# Tuning a nanobody against a Protofrankia oxidoreductase

The target was an LLM class flavin-dependent oxidoreductase from Protofrankia, possibly just one domain of the protein.

Target sequence: MTSAPLAGGYPADSRPFRLGFLSHVHGAGRSARTVYRDLVEFFVAAEELGFDGGFVAQHHLRQDYGRLPSPLVLLAAVAERTSRIELGTAVVTLPLEDPLRLAEDAAVLDELSGGRVQLGLGSGGANLDAFAAFGRDIERGRELFVDAVRTVDGILRGGRPRAPAQRPAGGLSLNPPASGLANRIWQATSSADGAQLAASLGHGLMLGSAVHDPRAPCSARSPRRT

Starting nanobody sequence: EVQLVESGGGLVQAGGSLRLSCAASGSFSSPNIMGWYRQAPGKQRVVVASISNGGITKYSNSVKGRFTISRDNAKNTVYLQMNSLKPEDTAVYYCWLLDIDGGSYWGQGTQVTVSS

The two are predicted to dock like this:
Amino acid sequence: MTSAPLAGGYPADSRPFRLGFLSHVHGAGRSARTVYRDLVEFFVAAEELGFDGGFVAQHHLRQDYGRLPSPLVLLAAVAERTSRIELGTAVVTLPLEDPLRLAEDAAVLDELSGGRVQLGLGSGGANLDAFAAFGRDIERGRELFVDAVRTVDGILRGGRPRAPAQRPAGGLSLNPPASGLANRIWQATSSADGAQLAASLGHGLMLGSAVHDPRAPCSARSPRRT
Amino acid sequence: EVQLVESGGGLVQAGGSLRLSCAASGSFSSPNIMGWYRQAPGKQRVVVASISNGGITKYSNSVKGRFTISRDNAKNTVYLQMNSLKPEDTAVYYCWLLDIDGGSYWGQGTQVTVSS
């Protein structure tokens, strides 16, 4: 047992979350333009109220799950309207992403926001329709997630992207450099194996009930024992 | 079809008190932020106070210490207790609600007039 999930992924002078929120970005019956615009305004108002972080979910191709397929794009608009609130994903559906493209977008957002990105990564669970549409095998979702999270972590720490061919002169490097972002990765998991993977990489944990009562401190909690 | 209905405005002498109420009804998401803006004649609408479902509050500097915002989550009602009123508090006061799913809603406003 480690005391480290909140401490292990943060700089020495870290800002553990005290207050946060999660939006699944539903907005049924309203236009996408209105929903996205008003969600940006929610972040602005939450920052004014002293919230430490806001998180948005990622969903594809089914509005009944949620209406935001590109959380980093939405958060870029939020970054330009805010100055302090942490900008989080809960979570990127990592098996549906190209790990290098994800790392690039997250690094750009981290630069745009002045280091406020909190990168939550998850396997995407039960979304059969999205996996099929992306040409991915949901039965391999865990395996895809493990490979991808290790790849993203390595890239963000200055490692080389996976490539099929050798280069004779100098290595590839992430542009922009992702100074510090690897220390702000969170994994969504409820399994002991998932918790061990997160610990081994120095990542934080997002537990199954990520939405907190606004009156309670925002903190990591152990998975439910059963 | 979300409706915000304000009440409690009126005319009061300087140094007096008023209490505003705003009841929200219809389909909106929780958690949400409720609050009050005001618009003085010839001025832009500005924030007065806001409150989260959990009771975290923020006040503009011009009302801090004199106004108290509160809410009853079961009734979806927000209140503004306004004490030590000044002529510069004269404005139309608007209730607003901003929900976690991006819904943004306004009341029609209630007039507060503070005479010297």

The site on the target combined a helical stretch (including D38, E41, F42, A45, A46 and L49), a short strand (F21 to S23) and nearby loops (including L19, H24 to G27, R30 and F51). Numbering runs sequentially along each chain and follows no antibody scheme.

All structures and binding effects were computed with a model, not measured. Each mutant carried one replacement in a complementarity-determining region (CDR) and was compared with the baseline, the best design up to that point. The first baseline was the starting nanobody, which the model could not place reliably on the target.

## 1. L98D

Predicted binding was weaker with L98D, in CDR3. The replacement traded a hydrophobic side chain for a shorter, negatively charged one. Neither version had a dependable pose, so no contact could explain the result. The starting design remained the baseline.

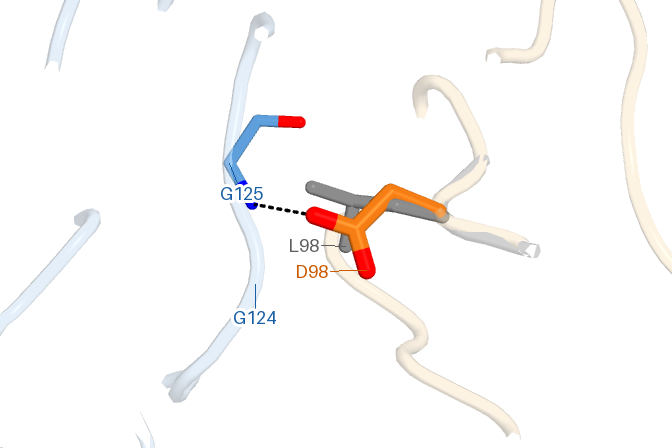
L98D near target G124 and G125, with the old binder laid onto the new pose, the old side chain gray, the new one orange and target residues blue. Throughout, dashed lines are the polar contacts of just the one model drawn; only those that persist from model to model count as bonds in the text.

## 2. I51F

The CDR2 mutant I51F ranked worse than the baseline. Phenylalanine is bulkier and flatter than isoleucine, but the nanobody's position was uncertain before and after, which left the cause unknown. I51 was kept.

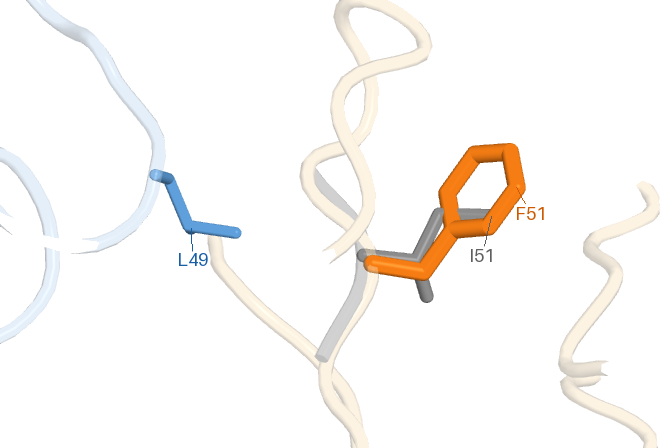
I51F shown with target L49.

## 3. S104H

S104H, in CDR3, left the ranking about the same. A small hydroxyl-bearing side chain gave way to an imidazole ring, and the model still settled on no clear binding arrangement. The replacement was not carried forward.

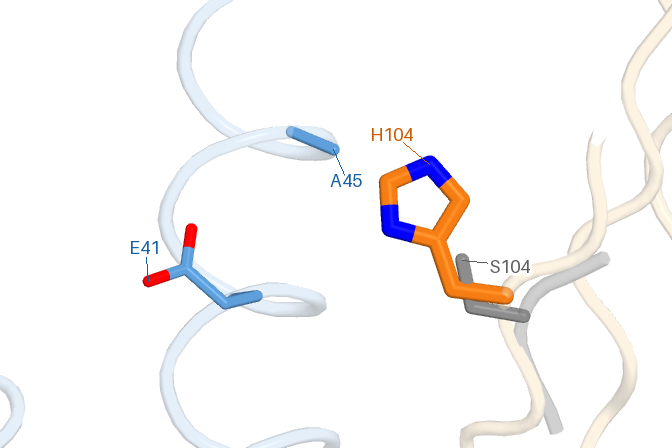
S104H near target E41 and A45, with the old binder laid onto the new pose.

## 4. G54D

With G54D in CDR2, predicted binding was stronger. The nanobody now had a defined position on the target, although D54 itself only grazed target M1.

So marginal a contact hardly explained the gain. Aspartate allows fewer backbone conformations than glycine, so it may have steadied the loop, but that is an inference. This mutant became the baseline.

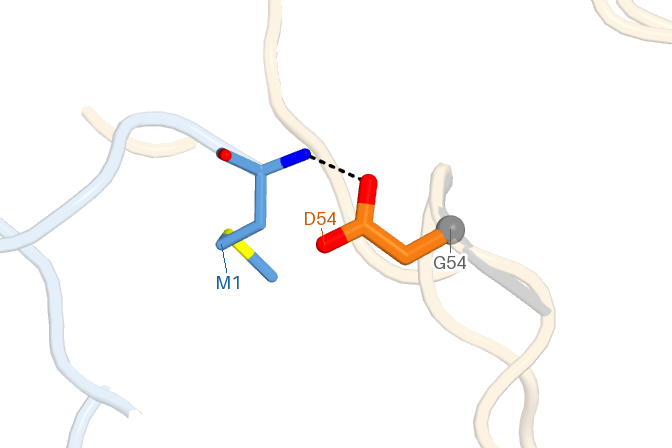
G54D near target M1, with the old binder laid onto the new pose.

## 5. I56L

I56L, also in CDR2, ranked far better. The nanobody's I56 had rested against target L19 and L49, and L56 kept both contacts while also reaching target F51.

Isoleucine and leucine have the same atoms, but leucine branches one carbon farther from the backbone. That shape probably fitted this hydrophobic patch more fully, with no added bulk. The baseline now carried G54D and I56L.

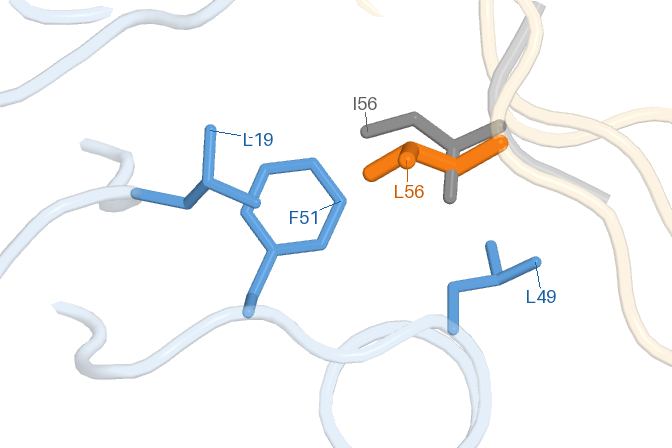
I56L among target L19, L49 and F51.

## 6. L56Y

Predicted binding became far weaker with L56Y at the same CDR2 position. The tyrosine still lay against target L19 and L49, and it both touched and hydrogen-bonded to target R18, but the contact with target F51 was gone.

Of the three side chains seen here, only leucine reached F51, and it ranked highest. This suggested that fitting the hydrophobic patch mattered more than adding size or a hydrogen bond. L56 stayed.

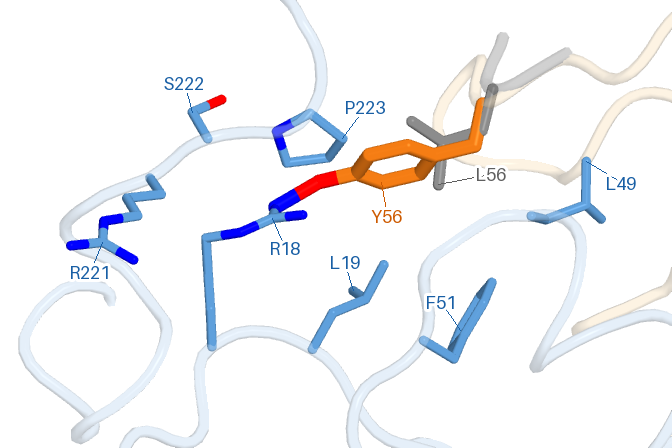
L56Y with nearby target residues, including R18, L19, L49 and F51.

## 7. I100V

The CDR3 replacement I100V gave stronger predicted binding. I100 had contacted target F21, L22, S23 and F42, with a hydrogen bond from its backbone to S23. Valine, shorter by one carbon, gave up only the L22 contact. Next door, the nanobody's D101 gained a hydrogen bond to the backbone of target H24.

The smaller side chain may have let the loop settle so that its neighbor bonded more effectively. I100V joined G54D and I56L in the baseline.

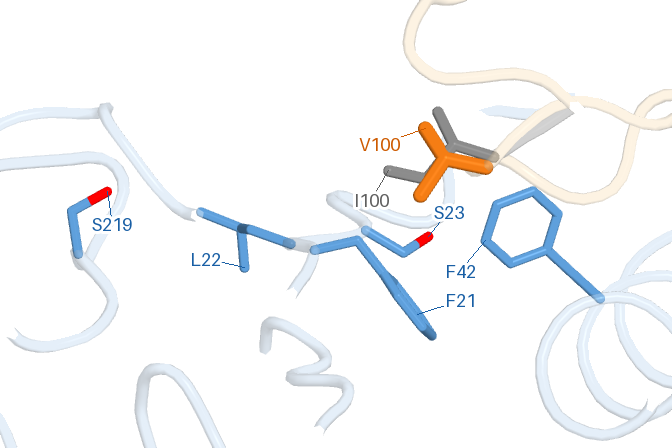
I100V with target F21, L22, S23, F42 and S219.

## 8. L98F

L98F, in CDR3, ranked far worse. L98 had lain along the target helix against D38, E41 and F42, whereas the phenylalanine met only F42. Elsewhere, nanobody I33 lost its contact with target A46, and nanobody D101 lost its hydrogen bond to the backbone of target V25.

Pairing two aromatic rings can be favorable, but here the larger, stiffer side chain apparently sat poorly on the helix and disturbed other contacts. The baseline kept L98.

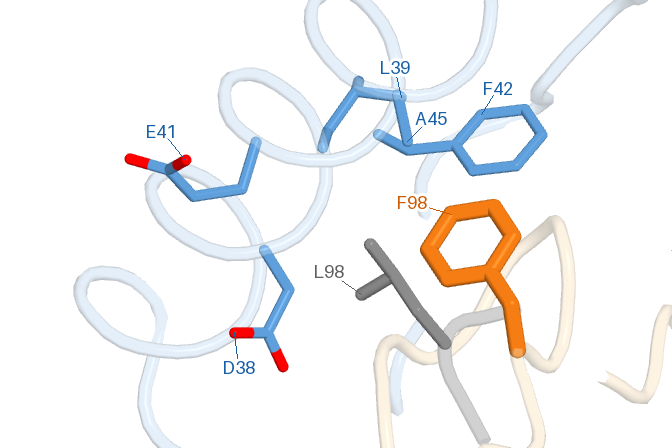
L98F beside target D38, L39, E41, F42 and A45.

## 9. G103P

G103P, farther along CDR3, made predicted binding far weaker. The glycine had only brushed target R30. Proline pressed against it, and nanobody P31 gained a contact with target F42. However, two hydrogen bonds from the nanobody's backbone disappeared, V100 to target S23 and G102 to target R30, as did the contact between nanobody I33 and target A46.

Proline's ring restricts the backbone, and it probably kept the loop from taking the shape those bonds required. The mutant was set aside.

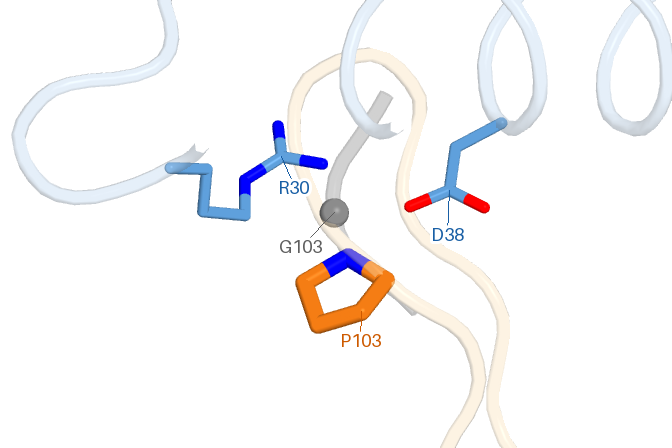
G103P with target R30 and D38.

## 10. S52G

The ranking was worse for S52G, in CDR2. S52 had sat against target F51, while glycine, with no side chain, made only glancing contact with target L49. Nanobody L56 also lost its packing against target L19, L49 and F51.

The serine thus seemed to do two jobs, touching the target and helping to hold the loop so that L56 met its patch. S52 was retained.

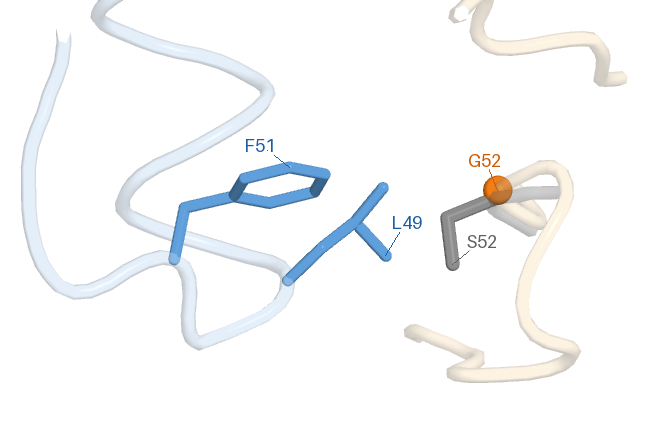
S52G near target L49 and F51.

## 11. D99N

Predicted binding was essentially unchanged by D99N in CDR3. This replacement removed a negative charge while preserving shape, and both side chains merely skimmed target F42.

Nearby, new hydrogen bonds ran from the backbone of nanobody D101 to that of target G27, and from the backbones of nanobody G103 and S104 to target D38. S104 meanwhile stopped packing against D38. The extra hydrogen bonds brought no net advantage, and the baseline kept D99.

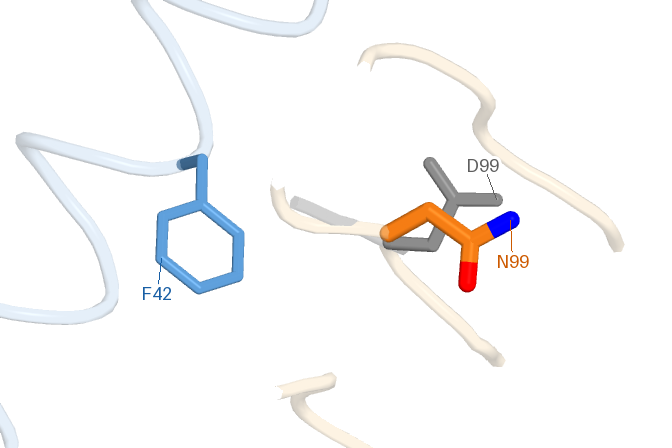
D99N beside target F42.

## 12. W96F

W96F, at the base of CDR3, ranked worse. The tryptophan had made slight contact with target A45, and the smaller phenylalanine made no consistent contact with the target.

Such a small loss did not clearly account for the outcome. The large indole ring may have supported neighboring nanobody residues. W96 stayed in place.

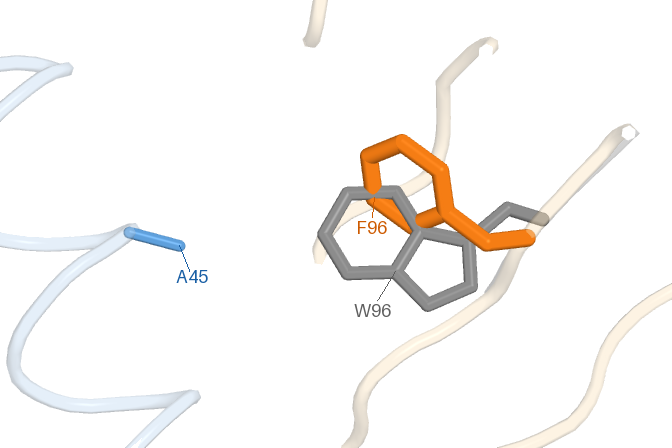
W96F shown with target A45.

## 13. V100A

V100A, in CDR3, led to weaker predicted binding. Alanine preserved the backbone hydrogen bond to target S23 and the contact with target F42, but no longer packed against target F21 and S23. A new bond between the backbones of nanobody D101 and target G27 did not compensate.

Since valine outranked both isoleucine and alanine, this position appeared to prefer an intermediate size, large enough to reach the strand without crowding the loop. V100 remained in the baseline.

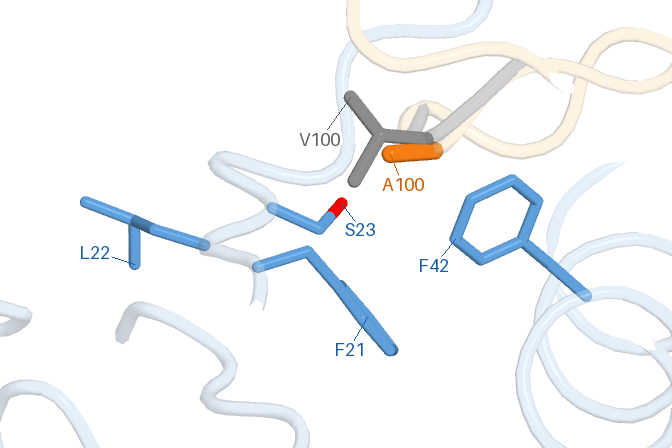
V100A among target F21, L22, S23 and F42.

## 14. D101Y

The CDR3 mutant D101Y ranked far worse. D101 had hydrogen-bonded to target S23 and to the backbone of target H24 and V25, while resting on target H26. Tyrosine lay against S23, H24 and H26 and made a backbone hydrogen bond to target R30, but the original bonds vanished. The pose shifted, and nanobody S104 lost its packing against target D38.

A compact carboxylate can accept several hydrogen bonds at once from hydroxyl and backbone NH groups. The long aromatic side chain probably could not reproduce that arrangement. D101 was kept.

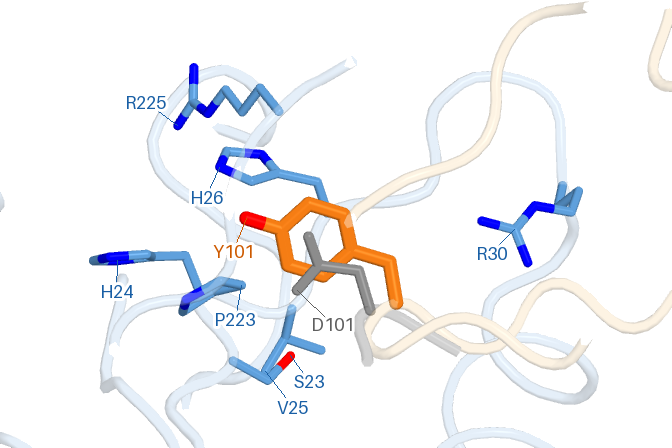
D101Y with nearby target residues, including S23, H24, V25, H26 and R30.

## The resulting design

The best design overall carried G54D, I56L and I100V. It ranked far better than the starting nanobody, and its interface was predicted with confidence.

Final sequence: EVQLVESGGGLVQAGGSLRLSCAASGSFSSPNIMGWYRQAPGKQRVVVASISNDGLTKYSNSVKGRFTISRDNAKNTVYLQMNSLKPEDTAVYYCWLLDVDGGSYWGQGTQVTVSS

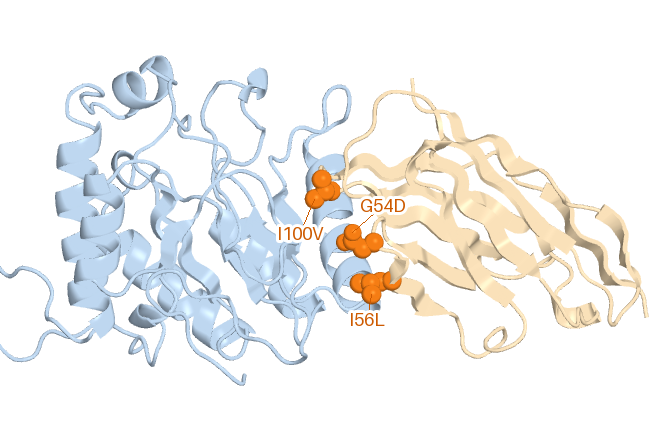
The whole final complex, with the target pale blue, the nanobody pale orange and the side chains that differ from the start as orange spheres.

## What this target wants from a binder

The predictions favored aliphatic side chains of well-matched shape on the target's hydrophobic surfaces. In CDR2, leucine at 56 covered target L19, L49 and F51, apparently supported by S52. In CDR3, leucine at 98 lay along target D38, E41 and F42, and valine at 100 bridged target F21 and S23 on the strand and F42 on the helix. CDR1 residue I33 covered target F42, A45, A46 and L49, though no replacement tested it.

On the polar side, the predictions favored aspartate at nanobody position 101, bonding to target S23 and the backbone of H24 and V25. They also favored glycine over proline at 103, which preserved the backbone bonds from nanobody V100 to target S23 and from G102 to target R30. Nanobody S104 added a contact with target D38. The nanobody's D54 and W96 were preferred despite little direct contact, for reasons that remained unclear.

The predictions disfavored the aromatic replacements tried at nanobody positions 56, 98 and 101, the proline at 103, and the smaller side chains tried in place of S52, W96 and V100. Several of those mutants gained a contact and still ranked worse, so a replacement for this site is best judged by what it preserves across the modelled interface as well as by what it adds.